# Fitting a minibinder to a Fic/DOC protein

The surface this binder covers is a patchwork of helices and loops, with aromatic side chains set among charged and polar ones. It belongs to a Fic/DOC family protein from Alphaproteobacteria, possibly one domain of the full protein. The binder is a 76-residue helical miniprotein. Every structure and outcome here is computed, and no affinity has been measured.

Target sequence: MPVGSFDLKHLRAIHRHLFQDIFDWAGEIRTVEIAKGGNQFQFRRYIETGMADVHRRIVAAGFLRGLSATTFARHAGPIMGDVNYAHPFREGNGRTQLHCLRQLADQAGHALHLTRIAPAAWLHASKEAHFARYDAMGQAIASAIPR

Starting binder: SEQEGKELAVVLRRAVGNHSKVMKPAELEEYLKDVIALVEMKIRQAPSPALEKLLKELEEHLEEAKKEAEEDRRRQ

Each variant carries mutations in the binder and is compared with the template, meaning the best design so far.

## 1. Is the p.Met23Ala, p.Glu27Lys variant an improvement on the starting design?

Yes, a large predicted improvement, and it becomes the template. Met23, in the loop between the binder's first two helices, lies against target Tyr46 and Thr49, while alanine only grazes Thr49. Neither residue at position 27, in helix 2, makes lasting contact.

Helix 1 trades partners. Arg14 gains a hydrogen bond to the backbone of target His130 and Asn18 gains one to target Asp82, though Glu7 loses its salt bridge to target Arg133. A smaller loop residue may let the helix settle differently, but the two mutations share the credit.

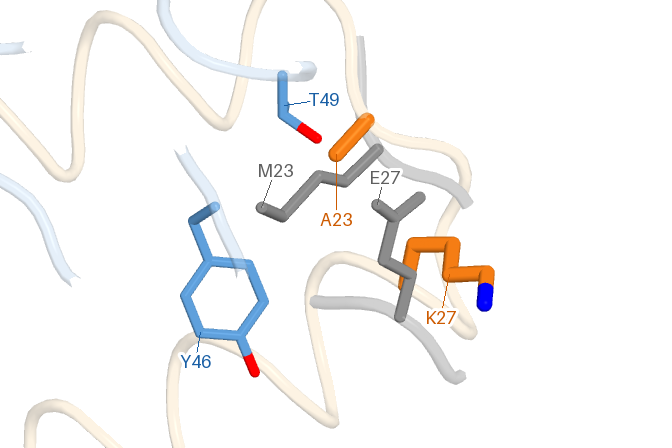
p.Met23Ala and p.Glu27Lys with target Tyr46 and Thr49, showing old side chains in gray, new ones in orange and target residues in blue. Only one of the repeated predictions is pictured each time, with dashes for its possible hydrogen bonds; the text follows the consensus of the predictions, so the two can differ.

## 2. What binding outcome is expected from p.Lys21His and p.Leu38Phe?

Binding is likely improved, and both mutations carry forward. Histidine in helix 1 rests on target Arg56 as lysine does, but is mostly uncharged, which may ease repulsion. In helix 2, Leu38 touches target Phe43, and the broader phenylalanine ring also reaches target Gln40. Either change could be responsible.

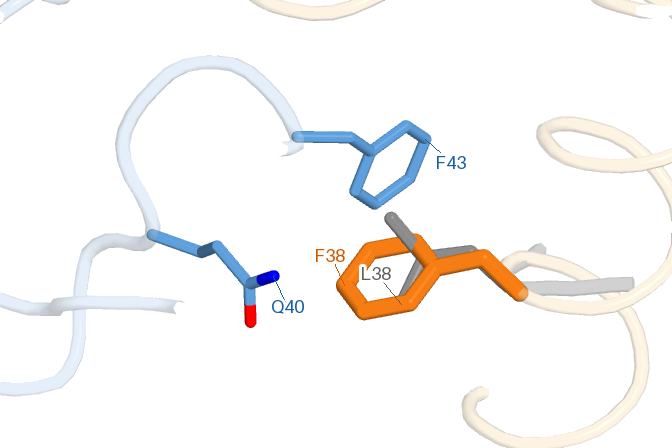
p.Leu38Phe with target Gln40 and Phe43.

## 3. What happens to binding with p.His21Thr and p.Glu30Asn?

Predicted binding gets much weaker, with no reliable placement on the target, so the template stays. His21 leans on target Arg56. Glu30, in helix 2, forms a salt bridge with target Arg45 that neutral asparagine cannot reproduce. Losing that charge is a plausible cost, as is shortening residue 21.

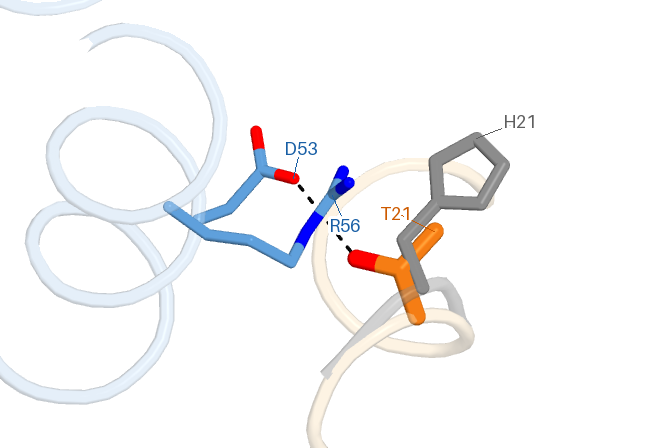
p.His21Thr with target Asp53 and Arg56.

## 4. After p.Asp34Ile and p.Val35Tyr, does the binder attach better?

No, it is predicted to attach far less well, and its position becomes uncertain. Asp34, in helix 2, pairs with target Arg45 and hydrogen-bonds to target Tyr46, and an isoleucine side chain can do neither. Val35 just brushes target Phe43, where tyrosine may be too bulky.

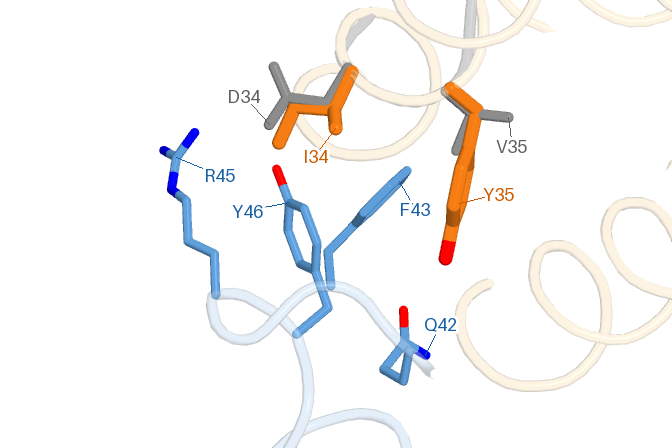
p.Asp34Ile and p.Val35Tyr laid onto the template's pose, with target Phe43, Arg45 and Tyr46.

## 5. Is the p.Tyr31Asp, p.Val35Tyr variant an improvement?

No, it is a big predicted step backward, with no trustworthy binding arrangement. Tyr31, in helix 2, packs against target Tyr46, and aspartate replaces that broad ring with a small, charged group. The bulky Tyr35 is present again, so the blame cannot be divided.

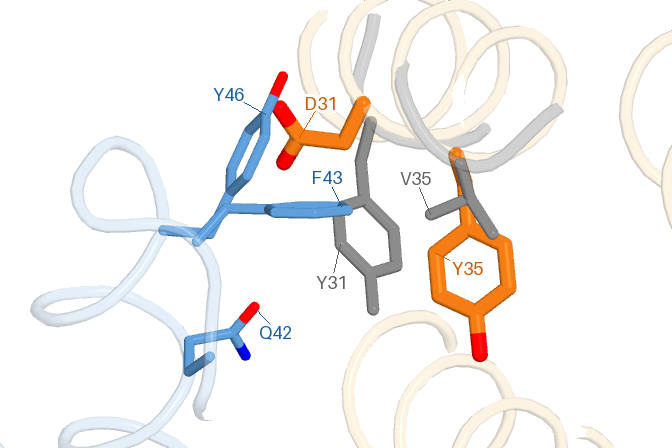
p.Tyr31Asp and p.Val35Tyr laid onto the template's pose, with target Gln42, Phe43 and Tyr46.

## 6. What outcome is expected from p.His19Ile and p.Glu40Lys?

Binding is likely improved, and this variant becomes the template. His19, in helix 1, touches target Tyr46 and Thr49, while isoleucine keeps only Thr49. Its neighbours move in: binder Val22 now packs against target Thr49 and Ala52, and binder Lys27 against target Tyr46.

A compact nonpolar residue may permit a closer fit here. Binder position 40, in helix 2, has no stable contact before or after, although its charge reversal could still contribute.

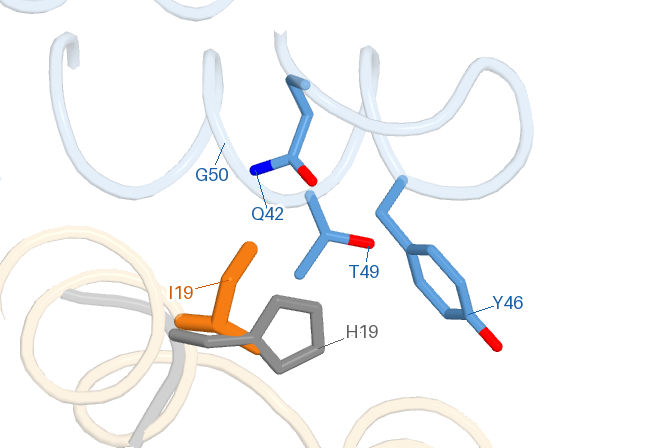
p.His19Ile with target Gln42, Tyr46, Thr49 and Gly50.

## 7. What happens to binding with p.Arg14Tyr and p.Ile19Gln?

It gets much weaker in the prediction. Arg14 is a hub on helix 1, forming a salt bridge with target Asp82 and hydrogen bonds to target Tyr134 and the backbone of Ala129 and His130. Tyrosine still bonds to Asp82 and Tyr134 but loses the charge pairing and the backbone links.

Gln19 adds hydrogen bonds to target Thr49 and the Tyr46 backbone, while binder Asn18 loses its bond to Asp82. The new bonds apparently cannot cover the losses.

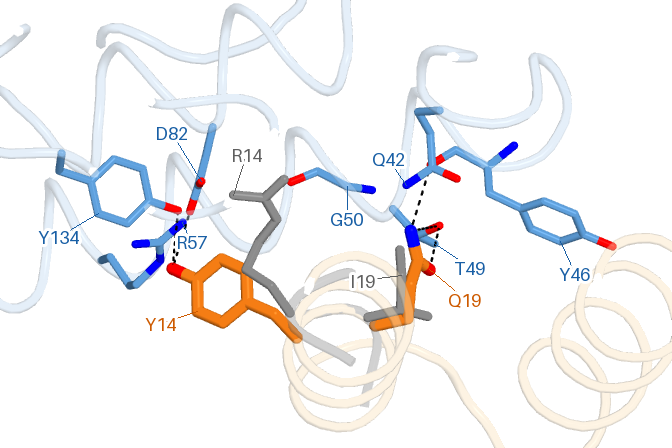
p.Arg14Tyr and p.Ile19Gln with target Tyr46, Thr49, Asp82 and Tyr134.

## 8. After p.Glu7Tyr and p.Tyr31Met, does the binder attach better?

No, modelled attachment is far worse. Position 7, early in helix 1, still touches target Phe131, and Met31 keeps both the packing and the backbone hydrogen bond with target Tyr46. Some surrounding packing slips, including binder Asp34 against target Phe43. Flexible methionine may be a poorer support than a ring, but the contacts do not explain so large a drop.

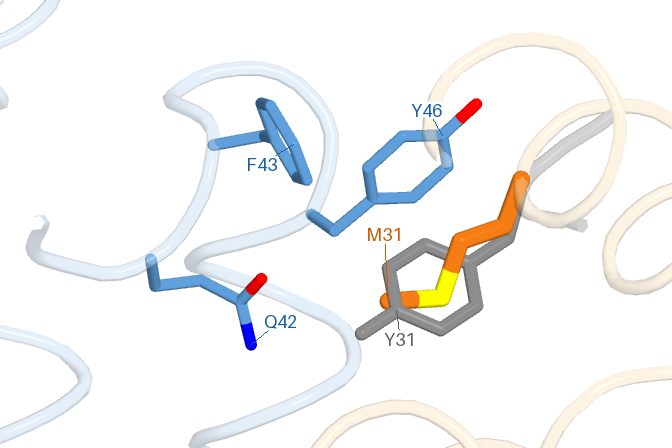
p.Tyr31Met with target Gln42, Phe43 and Tyr46.

## 9. Is the p.Ile19Glu, p.Asp34Tyr variant an improvement?

No, it is predicted to be a major step backward, and no dependable complex emerges. Glutamate puts a charge where Ile19 packs against target Thr49. Tyrosine removes the charge that Asp34 offers target Arg45 and adds a large ring. Either mismatch could be enough.

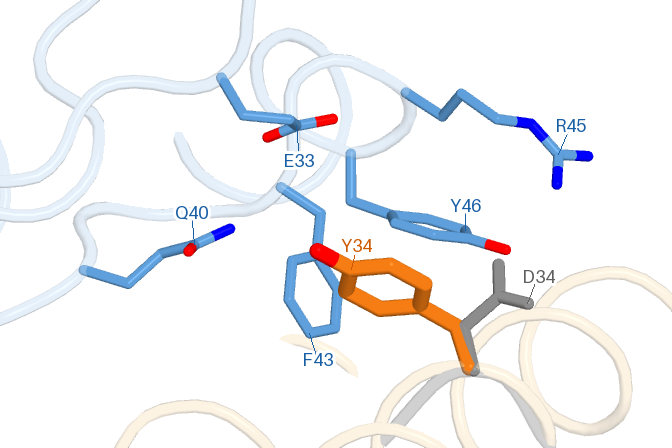
p.Asp34Tyr laid onto the template's pose, with target Phe43, Arg45 and Tyr46.

## 10. What outcome is expected from p.Val11Gly and p.Tyr31Ile?

Binding is likely badly impaired, and the binder cannot be placed with confidence. Val11, in helix 1, nestles among target Tyr85, His130 and Phe131. Glycine offers them no side chain and tends to destabilize helices. Isoleucine also takes away the ring facing target Tyr46, so both helices may lose their footing.

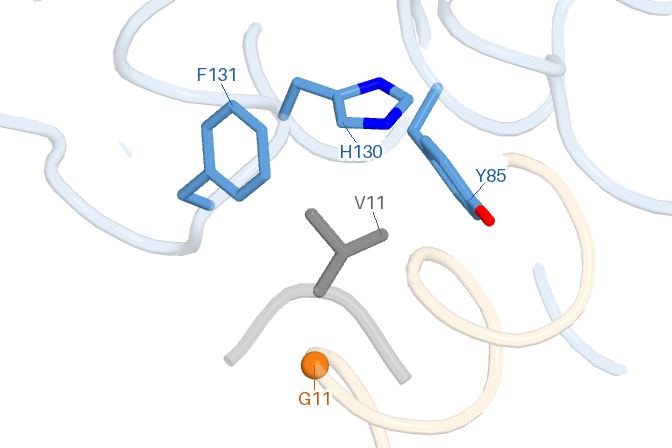
p.Val11Gly with target Tyr85, His130 and Phe131.

## 11. What happens to binding with p.Glu7Tyr and p.Phe38Trp?

Computed binding gets much weaker. Tyr7 keeps target Phe131 as its partner, and Trp38 keeps target Gln40 and Phe43, so the extra bulk finds nothing new. Binder Arg14 and Val22 lose packing against target Ala132 and Ala52, respectively. These modest changes leave the decline unexplained, though Tyr7 is a suspect because it also appears in variant 8.

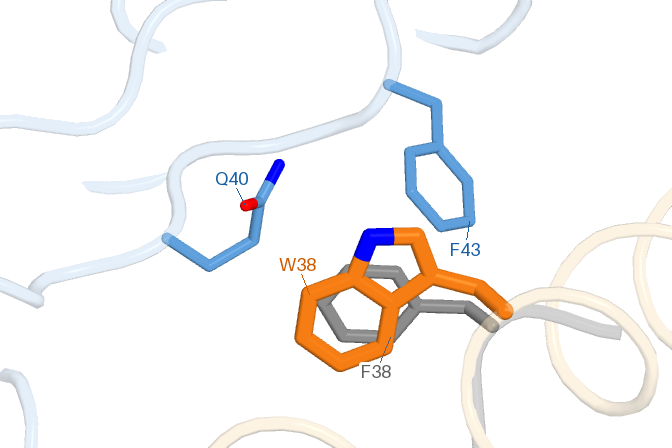
p.Phe38Trp with target Gln40 and Phe43.

## 12. After p.Ala15Leu and p.Val35Leu, does the binder attach better?

No, it is expected to attach much less well, with no convincing bound position. In the template, Ala15 on helix 1 sits against target Tyr85, and Val35 against target Phe43. Both small residues already reach their aromatic partners, so larger ones may push the surfaces apart.

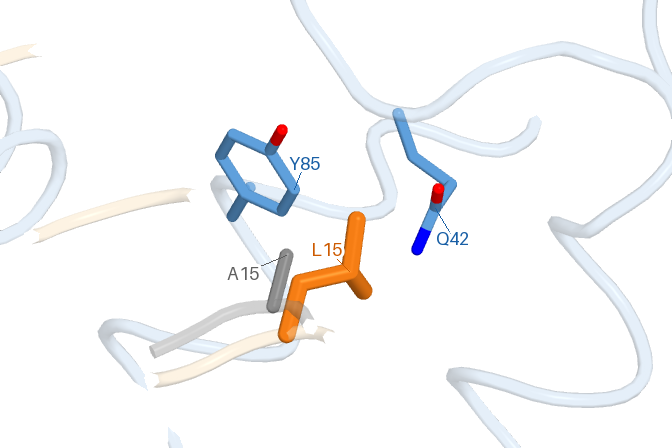
p.Ala15Leu with target Gln42 and Tyr85.

## 13. Is the p.Arg14Tyr, p.Ile19Thr variant an improvement?

No, the prediction is a long step backward. This time Tyr14 merely rests on target Tyr134, without arginine's salt bridge or hydrogen bonds. The smaller, more polar Thr19 hardly reaches target Thr49. Both Tyr14 variants fare badly, which points toward arginine's network, but both also replace Ile19.

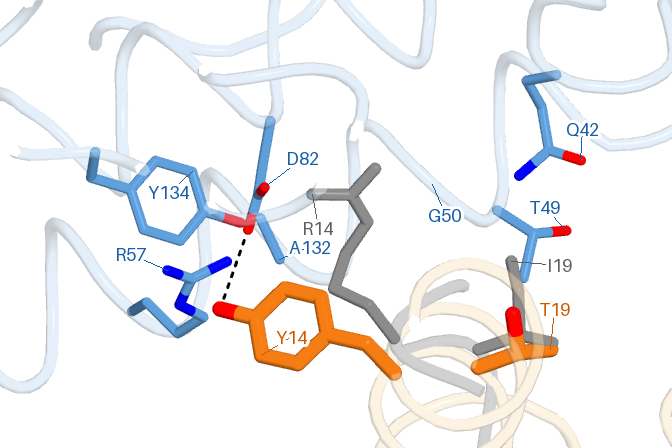
p.Arg14Tyr and p.Ile19Thr with target Thr49, Asp82 and Tyr134.

## 14. What outcome is expected from p.Ala23Met and p.Ile43Leu?

Binding is likely impaired. The restored methionine regains its packing against target Tyr46 and Thr49, but binder Lys27 loses Tyr46, and binder Asn18 and Val22 come away from target Asp53 and Ala52. Binder position 43, in helix 2, stays clear of the target. Together with variant 1, this suggests that a long loop residue makes its own contacts at its neighbours' expense.

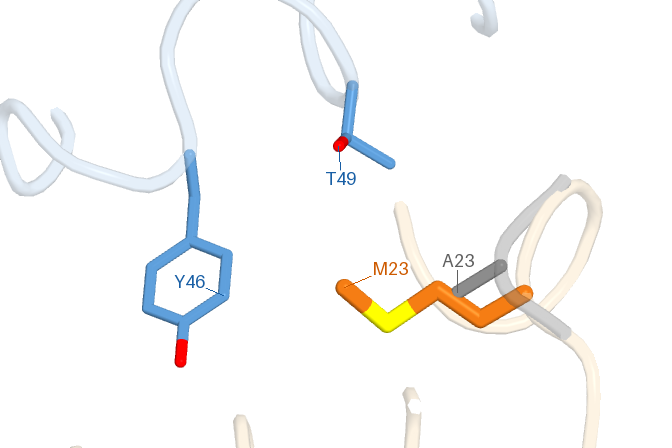
p.Ala23Met with target Tyr46 and Thr49.

## 15. What happens to binding with p.Val22Ile and p.Tyr31His?

It weakens sharply in the model, leaving the binder's placement in doubt. Val22, at the end of helix 1, fits against target Thr49, Ala52, Asp53 and Arg56, where even one more carbon might crowd it. Histidine offers target Tyr46 a smaller, more polar ring than Tyr31 does, which could equally be the problem.

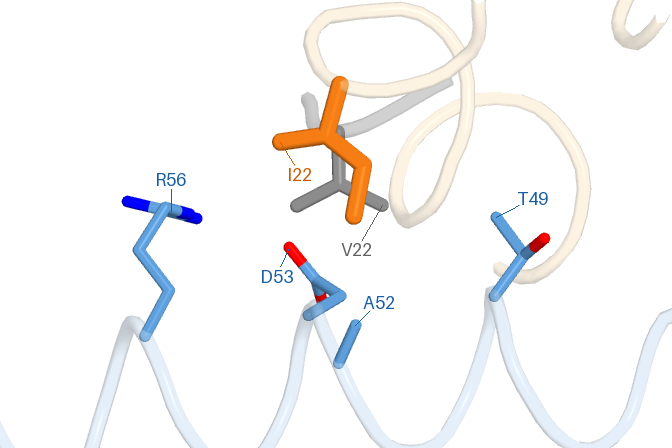
p.Val22Ile with target Thr49, Ala52, Asp53 and Arg56.

## 16. After p.Ala15Trp and p.Ile19Gln, does the binder attach better?

No, predicted attachment is much poorer, and no credible bound structure appears. Tryptophan probably overfills the space between Ala15 and target Tyr85, echoing the leucine variant. Glutamine also makes the contact with target Thr49 more polar, so the effect of size is not isolated.

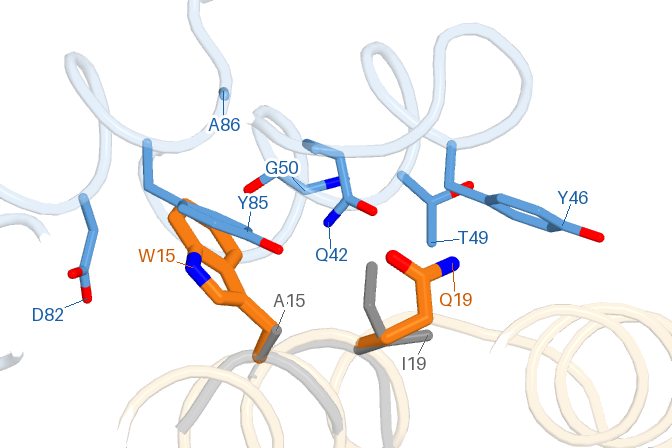
p.Ala15Trp and p.Ile19Gln laid onto the template's pose, with target Tyr46, Thr49 and Tyr85.

## 17. Is the p.Val11Thr, p.Asn18Arg variant an improvement?

No, it is predicted to be on par, and the template stays. Threonine, shaped much like valine, keeps target Tyr85 and trades packing against target His130 and Phe131 for a hydrogen bond to the His130 backbone.

In helix 1, Arg18 turns asparagine's hydrogen bond with target Asp82 into a salt bridge and also bonds to target Tyr134. However, it approaches the positive charge of target Arg57, and binder Val22 and Lys27 lose some packing. Gains and costs may cancel.

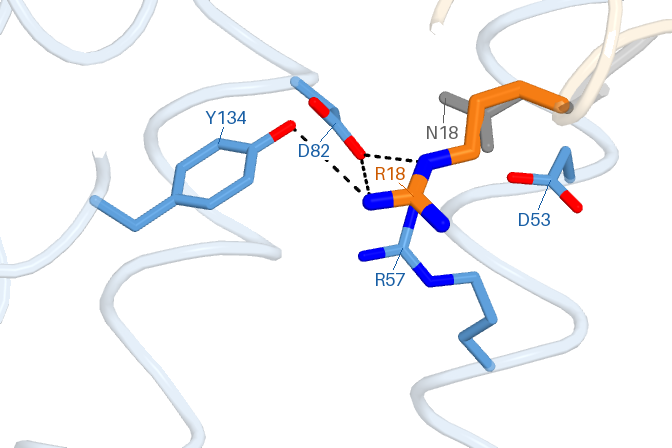
p.Asn18Arg with target Asp53, Arg57, Asp82 and Tyr134.

## 18. What outcome is expected from p.Ile19Leu and p.Phe38Leu?

Binding is likely comparable, so neither mutation is kept. Leu19 stays on target Thr49 and adds target Tyr46, while Leu38 keeps target Phe43 but gives up Gln40. Binder Tyr31 picks up target Gln42, and binder Val22 loses Thr49. Both sites appear to tolerate a similar nonpolar residue, and the ring gained in variant 2 is dispensable in this combination.

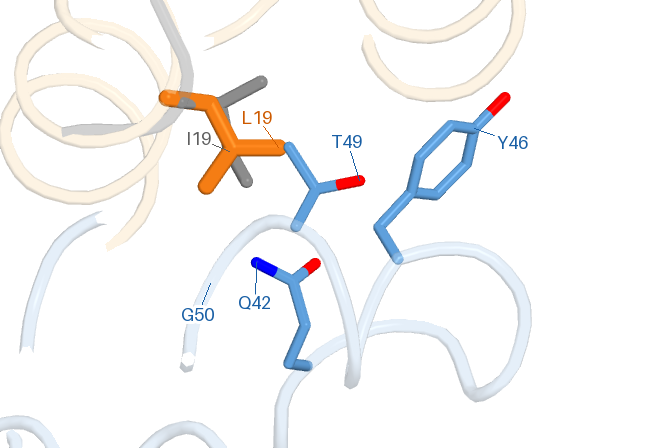
p.Ile19Leu with target Gln42, Tyr46, Thr49 and Gly50.

## 19. What happens to binding with p.Asn18Arg and p.Phe38Tyr?

Predicted binding is roughly unchanged, and the template stands. Arg18 again pairs with target Asp82 at the apparent price of sitting near target Arg57. Tyr38 covers target Gln40 and Phe43 as phenylalanine does, with no new bond from its hydroxyl.

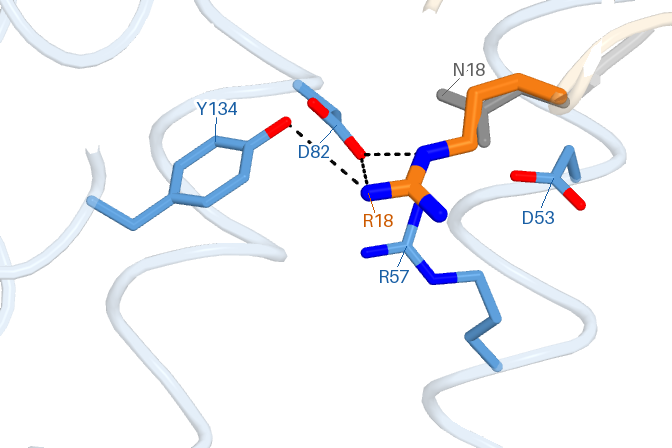
p.Asn18Arg with target Asp53, Arg57, Asp82 and Tyr134.

## What this target wants from a binder

The best design is variant 6, predicted to bind far better than the start and through a confidently modelled interface. It carries p.His19Ile, p.Lys21His, p.Met23Ala, p.Glu27Lys, p.Leu38Phe and p.Glu40Lys.

Final binder: SEQEGKELAVVLRRAVGNISHVAKPAKLEEYLKDVIAFVKMKIRQAPSPALEKLLKELEEHLEEAKKEAEEDRRRQ

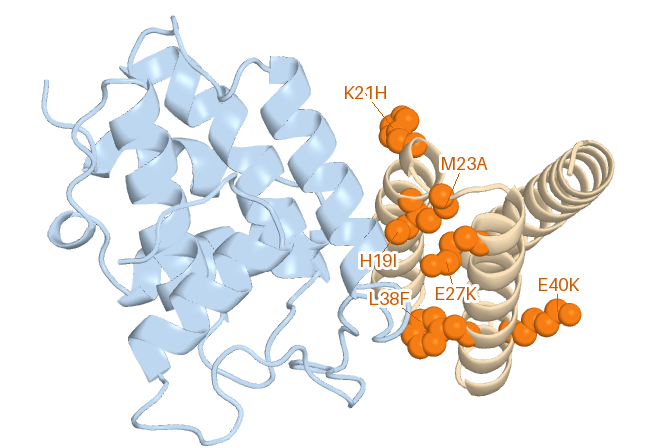
The whole final complex, with the target in pale blue, the binder in pale orange and side chains that differ from the start as orange spheres.

Because the mutations come in pairs, preferences at single positions are inferences. On helix 1, the predictions favor Arg14 reaching target Asp82 and the backbone of Ala129 and His130. They favor small residues beside target Tyr85: valine or threonine at 11 and alanine at 15. Facing the target helix that carries Thr49 and Arg56, they favor isoleucine or leucine at 19, histidine at 21 and valine at 22, followed by a small alanine in the loop. Position 18 accepts asparagine or arginine near target Asp82.

On helix 2, the predictions favor acidic residues at 30 and 34 for target Arg45, tyrosine at 31 against target Tyr46, and a compact valine at 35 against target Phe43. Position 38 accepts phenylalanine, tyrosine or leucine.

They argue against replacing Arg14, Tyr31 or the acidic pair, making position 19 polar, or stripping position 11 to glycine. They also disfavor added bulk at 15, 22, 23 and 35, along with tyrosine at 7 and tryptophan at 38.